Changing an Antibody Fv Against ArsD

Our target was ArsD from Listeria grayi, annotated as a repressor of the arsenical resistance operon. The sequence, possibly just one domain of the protein, was: MREIICYCLQDDPESEELEIFRETKKAIETEAFKRIMEKTPEMQLYIKTDSPEAFRKNRLVAQKLVDEGEAAFPLVFLDGAIYRSGKFIEMKELAALLNIGISIQREEE

The starting binder was an antibody Fv: VH: EVQLVESGGGVVQPGRSLRLSCAASGFYFFVSPMHWVRQAPGRGLEWVAVIFPFGYGIHYVDSVKGRFTISRDNSKNTLYLQMNSLRAEDTAVYFCASIAEDLSSEDDYWGQGTLVTVSS VL: DIQMTQSPSSLSASVGDRVTITCRASQSIGKGLNWYQQKPGKAPNLLIFAASRLHSGVPSRFSGSGSGTEFTLTISSLQPEDFAAYYCLQYGTALLTFGQGTRLEIK

In silico complex, binder last:
Amino acid sequence: MREIICYCLQDDPESEELEIFRETKKAIETEAFKRIMEKTPEMQLYIKTDSPEAFRKNRLVAQKLVDEGEAAFPLVFLDGAIYRSGKFIEMKELAALLNIGISIQREEE
Amino acid sequence: EVQLVESGGGVVQPGRSLRLSCAASGFYFFVSPMHWVRQAPGRGLEWVAVIFPFGYGIHYVDSVKGRFTISRDNSKNTLYLQMNSLRAEDTAVYFCASIAEDLSSEDDYWGQGTLVTVSS
Amino acid sequence: DIQMTQSPSSLSASVGDRVTITCRASQSIGKGLNWYQQKPGKAPNLLIFAASRLHSGVPSRFSGSGSGTEFTLTISSLQPEDFAAYYCLQYGTALLTFGQGTRLEIK
Repeated sequence: MREIICYCLQDDPESEELEIFRETKKAIETEAFKRIMEKTPEMQLYIKTDSPEAFRKNRLVAQKLVDEGEAAFPLVFLDGAIYRSGKFIEMKELAALLNIGISIQREEE
Repeated sequence: EVQLVESGGGVVQPGRSLRLSCAASGFYFFVSPMHWVRQAPGRGLEWVAVIFPFGYGIHYVDSVKGRFTISRDNSKNTLYLQMNSLRAEDTAVYFCASIAEDLSSEDDYWGQGTLVTVSS
Repeated sequence: DIQMTQSPSSLSASVGDRVTITCRASQSIGKGLNWYQQKPGKAPNLLIFAASRLHSGVPSRFSGSGSGTEFTLTISSLQPEDFAAYYCLQYGTALLTFGQGTRLEIK
């Protein structure tokens, strides 16, 4: 099961990457995707101003903020490990990370 | 404004091929399952094929398996249908669509259709 | 594969009548069913999604009900613009299936 969790210090309604991330999360949670997938990837986005507790509860996130400050963010986790720091995940990269479905689909055929 | 615009229809002889295109704009094509639906003159709607984003799956109605290939190019926001070994019964208006397939979302978009006529 | 049986195939009615169209699925599809209206030369328009939810802009005289295998579309007081073809569409599986359609004609 794939898990992608992003931590951002503040929301940016102009950010294409944030909007794409949110729309991708919405899409994979639909009934259409659930019907064709055995296990749905988990996606989560935390904005510090909305969810400050999430930043305190994750020790790696808290440590990054202390050690590197704002420069460490956005902070992207893949399957519980830091995947990217200081830059958000790009659209083609997100698509590649989510491309587990081909293997699952072929095994079930 | 959402737009789906099909092209590539025409008149062809049986056994020949056509490639349909559907140009999409105004919605998040990148994350959308996309469908082809056809309607023979004077007949009902028939679902033809779907392609999911991220490589999650492709499905066809039985009557077109092995002859038709659905594909997408996310960089061009374009859906395709390659139709090989065309038969008279493939004559129809072909619609591309993003169908409301969720219990909470009403987003449902259709093109105007493109006519494919297969006759000798 | 899921079979969708839509009835009646055609129906004559007068303005003001109450009309009911049904679709039956060969196995349970939960609430995974849409109703569409189609006028000649046009693409289908969504009326009802998720079996019972009214699409934005659709008049309240349209309603949908059902779950599982039996579904109905009801027009409570028929208007002149409602004479059209109607289709159900199931999306309870990865293969989508339309009902055969119902032609609603003026009496």

The site was mostly helical, spanning target residues E19 to M37 and a second stretch from M91 onward. Heavy CDR-H1 lay along E19 to A27 and reached F33 and M91. CDR-H2 covered a largely hydrophobic patch including F33, I36 and L98, CDR-H3 met T30, E31, A32 and R35, and light CDR-L3 also reached R35.

All structures and binding outcomes here came from a prediction model and its scoring of the interface, with nothing measured at the bench. Numbering runs sequentially along each chain, not by an antibody scheme. Binder residues are labelled heavy or light, and unlabelled ones belong to the target.

The first mutant, heavy F52Y, scored level with the starting design. The phenylalanine had rested against A32, F33 and I36. Tyrosine kept those contacts and added a hydrogen bond to the A32 backbone, while the light T93 backbone gained one to R35. The extra bonds brought no clear advantage, and the start remained the running best.

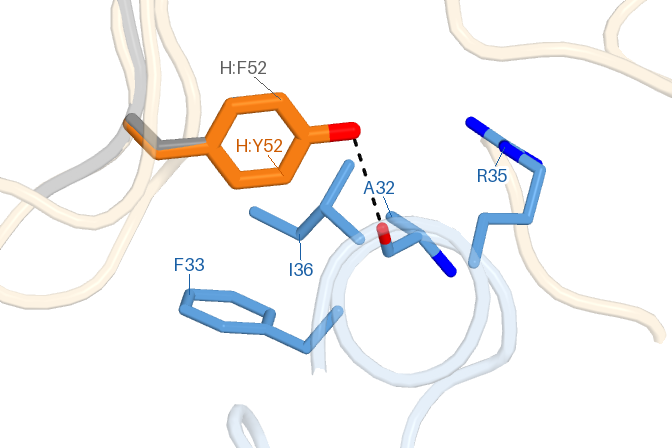
Heavy F52Y beside target A32, F33, R35 and I36, with the old side chain gray, the new one orange and target residues blue. These views use one predicted model apiece and draw its polar contacts as dashes; a bond that most other predictions lack is treated as absent in the text.

Heavy P53A was predicted to weaken binding. The proline had touched F33, and with alanine the model could not place the binder reliably. Proline both offers a nonpolar ring and restrains the backbone, and either loss might have mattered.

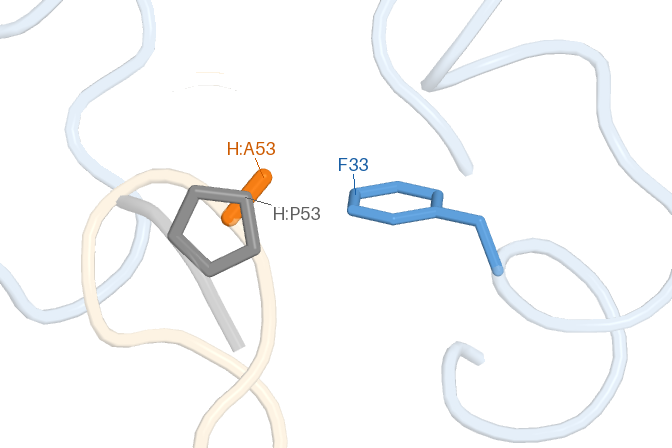
Heavy P53A with target F33.

Heavy F52R also scored below the running best. The ring's contacts with A32, F33 and I36 gave way to an uncertain pose. A flexible, charged side chain was probably a poor match for that nonpolar surface, especially near the positive R35.

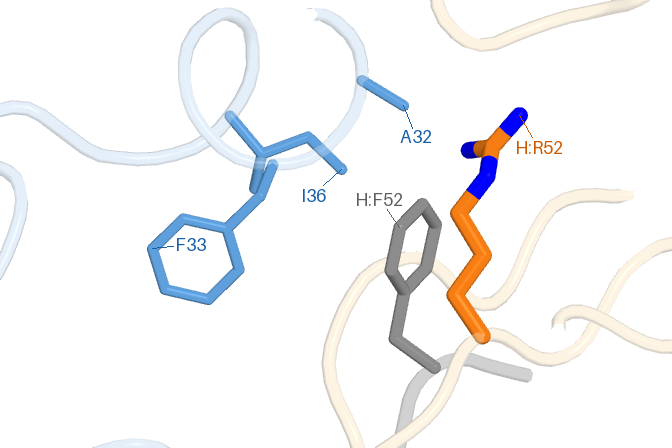
Heavy F52R with target A32, F33 and I36.

For heavy F52Y/light Y91F, the predicted effect was positive, and the pair became the running best. Heavy Y52 kept the ring contacts and hydrogen-bonded to both the A32 backbone and R35. Light F91 no longer leaned on R35 but retained its backbone hydrogen bond to it. The backbones of heavy E101 and light T93 gained bonds to A32 and R35 respectively, although heavy D102 came close to the like-charged E31. Since heavy F52Y alone had been neutral, the light change seemed to contribute, but it was never tested by itself.

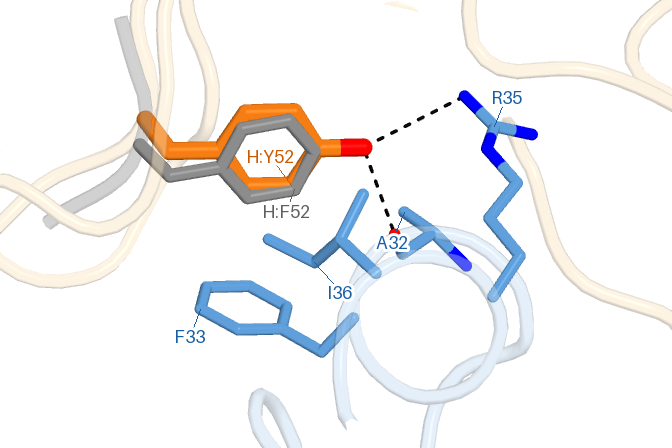
Heavy F52Y with target A32, F33, R35 and I36.

Heavy Y52L/F54W was predicted to weaken binding greatly. Heavy Y52 had supplied a ring and hydrogen bonds, heavy F54 had touched A95, and the mutant had no dependable pose. Leucine lacks the hydroxyl and tryptophan needs more room, but the two effects could not be separated.

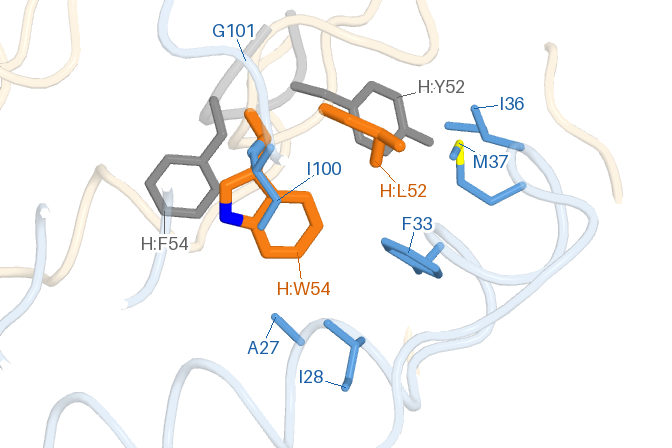
Heavy Y52L/F54W with target residues including A27, F33, I36 and M37.

Light F91E was far inferior by the score. The phenylalanine had bonded to R35 through its backbone, and with glutamate the binder's placement became uncertain. An acid near arginine might sound attractive, but both tyrosine and phenylalanine had supported a pose here, suggesting that a ring helped hold the loop in position.

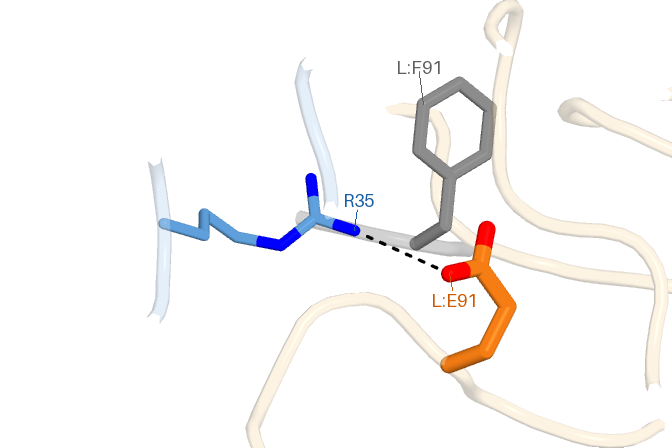
Light F91E with target R35.

Heavy D107N had essentially no predicted effect and was not kept. Neither the aspartate nor the asparagine made a lasting target contact, so this charge appeared to matter little.

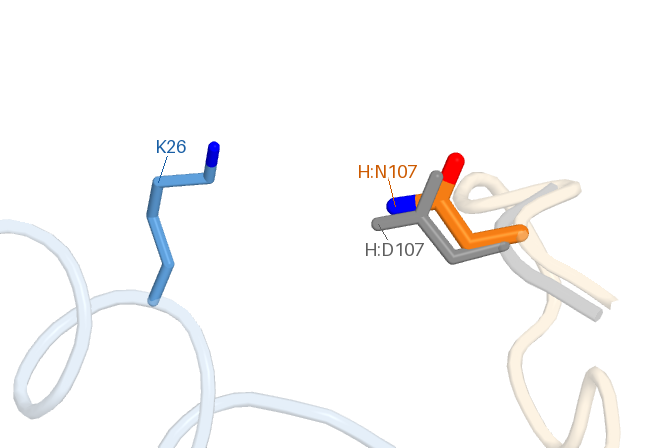
Heavy D107N with target K26.

Heavy I58Q scored above the running best and replaced it. The isoleucine had touched Q105, whereas glutamine had no consistent partner, and heavy F54 gained contact with F33. A polar residue may have suited this edge of the interface, though the contacts did not clearly explain the gain.

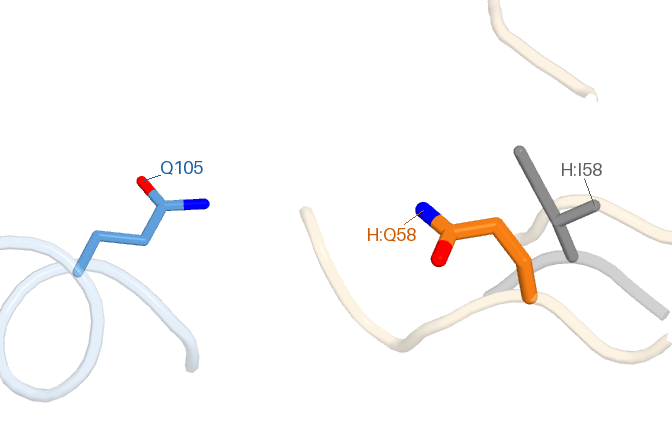
Heavy I58Q with target Q105.

Heavy Y56L was predicted to strengthen binding and was carried forward. Tyrosine had lain against F33, I36, M37 and L98, with a hydrogen bond to the L98 backbone. Leucine gave up that bond and sat against F33, L98 and N99. Heavy F30 and heavy V31 now reached E23, and heavy F54 traded F33 for M91. The smaller hydrophobic side chain may have let the neighbouring loops settle more closely onto the helices.

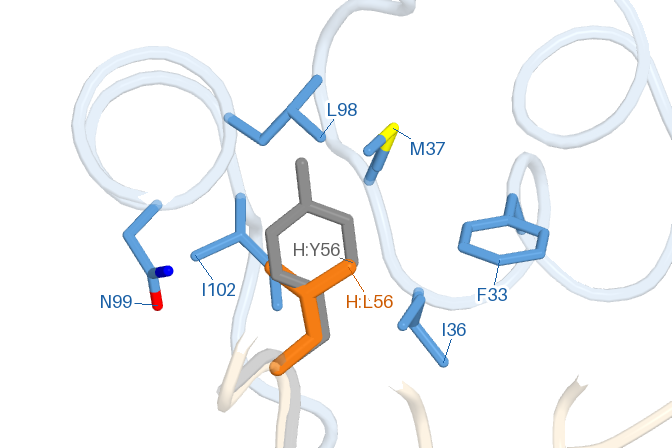
Heavy Y56L, with the old binder laid onto the new pose, among target F33, I36, M37, L98, N99 and I102.

With heavy E101R, the predicted effect was strongly negative. The glutamate had formed a salt bridge with R35, besides touching A32 and bonding to it backbone to backbone. Arginine left no trustworthy pose, plausibly because the charge reversal turned attraction to R35 into repulsion.

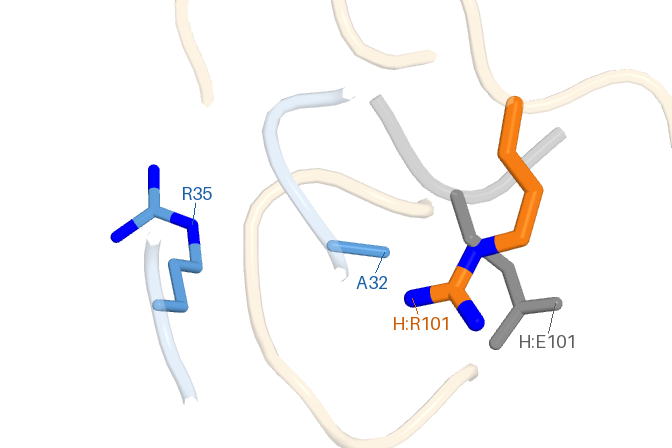
Heavy E101R with target A32 and R35.

Light A94V scored about even with the running best and was set aside. Alanine had only grazed R35 and I36. Valine made a proper contact with I36, as did heavy L56, but the light T93 backbone lost its bond to R35, so the gains and the loss may have cancelled.

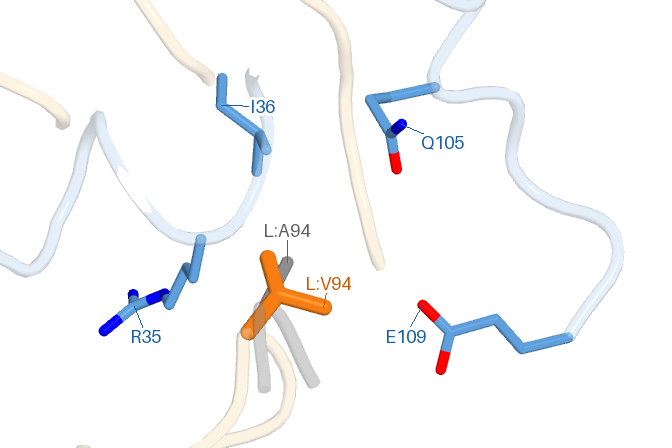
Light A94V with target R35, I36, Q105 and E109.

Light T93S left predicted binding much as it was, so threonine stayed. Both residues bonded to R35 through the backbone, which presumably made the missing methyl group unimportant. Heavy L56 picked up I36 without evident benefit.

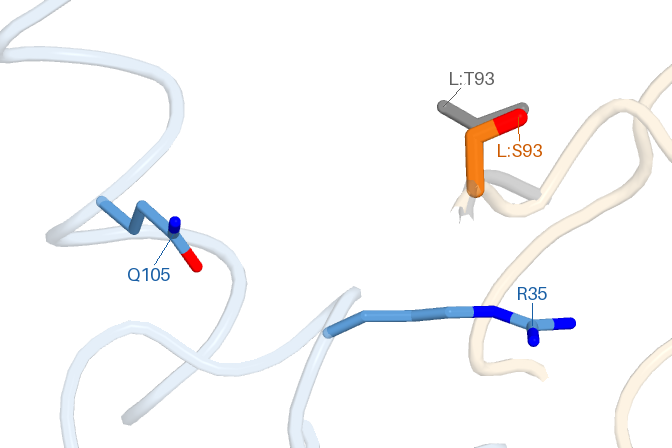
Light T93S with target R35 and Q105.

Light G92K/A94V was superior by the score and became the running best. Valine again met I36, and the light T93 bond to R35 again disappeared. The lysine, like the glycine before it, merely brushed R35. Because light A94V alone had been neutral, the comparison pointed to the lysine, by itself or together with valine, though its contacts offered no explanation.

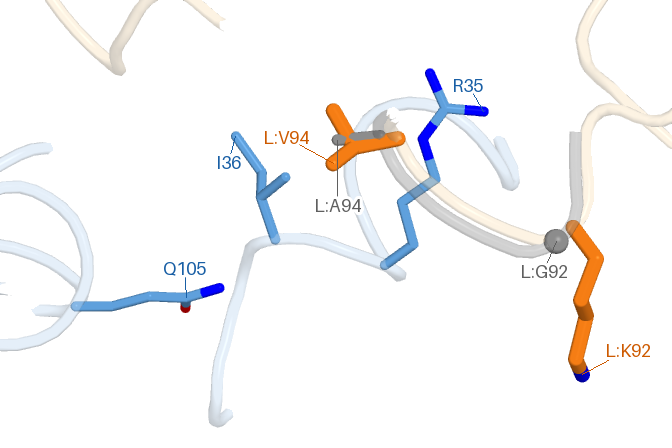
Light G92K/A94V with target R35, I36 and Q105.

Heavy P33N scored far below the running best. This proline had rested on the target's F33, and with asparagine the model found no convincing arrangement. A polar amide probably suited the aromatic ring poorly, and CDR-H1 may also have lost useful rigidity.

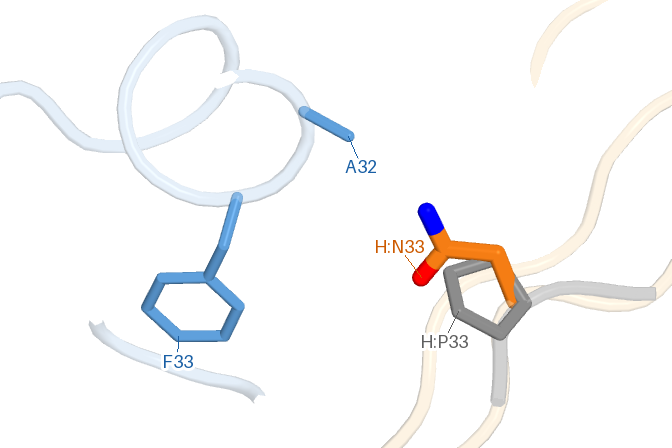
Heavy P33N with target A32 and F33.

Heavy Y52D/L56Q was predicted to weaken binding severely. Between them, the tyrosine and leucine had covered A32, F33, I36, L98, N99 and I102, and the tyrosine had bonded to R35 and the A32 backbone. The mutant could not be placed with confidence. Putting polar groups on a largely hydrophobic patch was a likely cause, though neither change could be blamed individually.

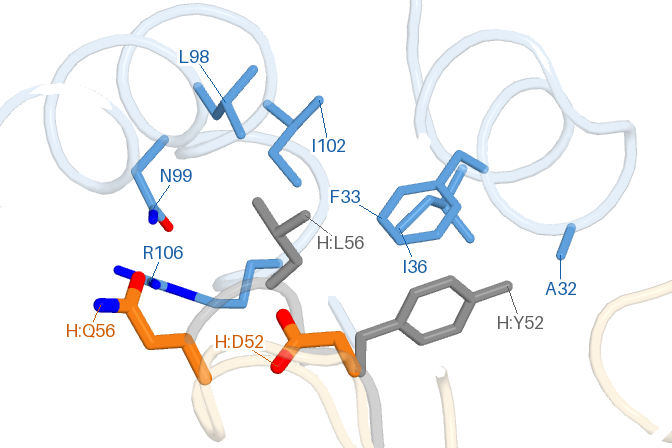
Heavy Y52D/L56Q, laid onto the earlier design's pose, with target A32, F33, I36, L98, N99, I102 and R106.

For heavy L56I, the predicted effect was large and negative. Isoleucine kept F33, I36 and I102 and gained a backbone hydrogen bond to R106, but lost L98 and N99. Heavy F54 regained F33 while losing M91 and its backbone bond to N99, and heavy F30 lost E23. Unlike leucine and tyrosine, isoleucine branches right next to the backbone, which may have shifted the loop off the helix bearing L98.

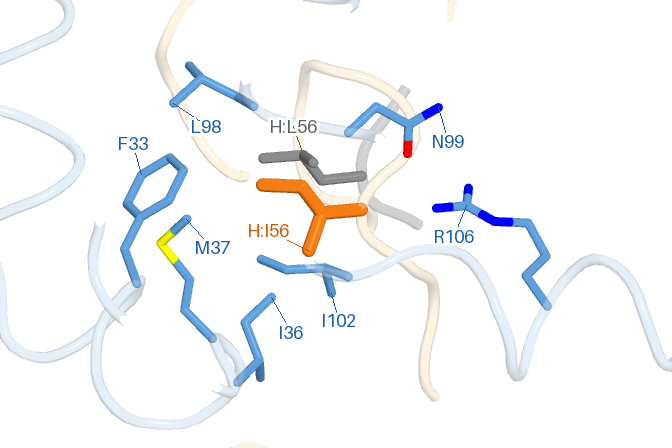
Heavy L56I with target F33, I36, M37, L98, N99, I102 and R106.

Heavy P53Q/F54G was markedly inferior by the score. The proline had touched F33, while the phenylalanine had spanned T24, M91, A95 and L98 and bonded to N99 through its backbone. No reliable pose remained. The pair removed much nonpolar surface and probably loosened CDR-H2, though the share of each change was unknown.

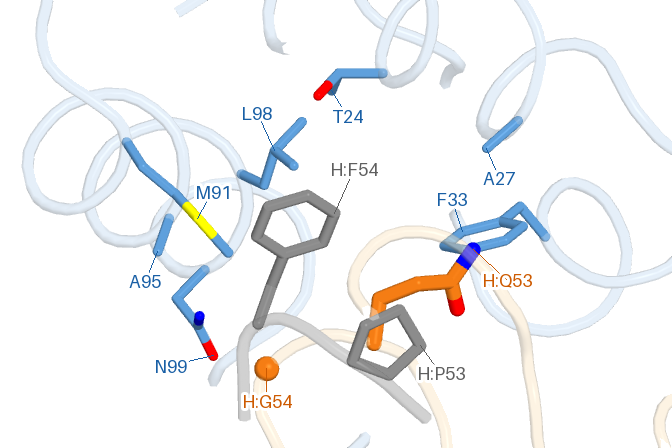
Heavy P53Q/F54G, laid onto the earlier design's pose, with target T24, A27, F33, M91, A95, L98 and N99.

The best design overall therefore carried heavy F52Y/Y56L/I58Q and light Y91F/G92K/A94V. It scored far above the start, and its interface was predicted with confidence. Its sequence was: VH: EVQLVESGGGVVQPGRSLRLSCAASGFYFFVSPMHWVRQAPGRGLEWVAVIYPFGLGQHYVDSVKGRFTISRDNSKNTLYLQMNSLRAEDTAVYFCASIAEDLSSEDDYWGQGTLVTVSS VL: DIQMTQSPSSLSASVGDRVTITCRASQSIGKGLNWYQQKPGKAPNLLIFAASRLHSGVPSRFSGSGSGTEFTLTISSLQPEDFAAYYCLQFKTVLLTFGQGTRLEIK

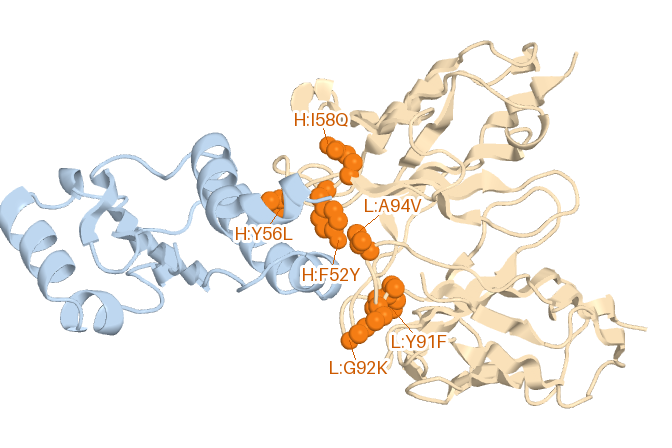
The whole final complex, with the target pale blue, the binder pale orange and side chains differing from the start as orange spheres.

So what did this target want? The predictions favored nonpolar cover for the patch around F33, I36 and L98: prolines at heavy 33 and 53, an aromatic ring at heavy 52, and leucine at heavy 56 over tyrosine and especially isoleucine. Heavy F54 bridged toward M91 and A95, although it was only ever changed alongside another residue. Heavy Y28, F30 and V31 lined the E19 to A27 helix, but alternatives there went untested.

Around R35, the predictions favored an acid at heavy 101 and a ring at light 91, with phenylalanine there paired with tyrosine at heavy 52. At the edges they preferred glutamine at heavy 58 and lysine with valine at light 92 and 94, while heavy 107 and light 93 tolerated conservative changes. What they advised against was replacing the prolines, putting charged or strongly polar side chains on the hydrophobic patch, making light 91 acidic, and reversing the charge that paired with R35.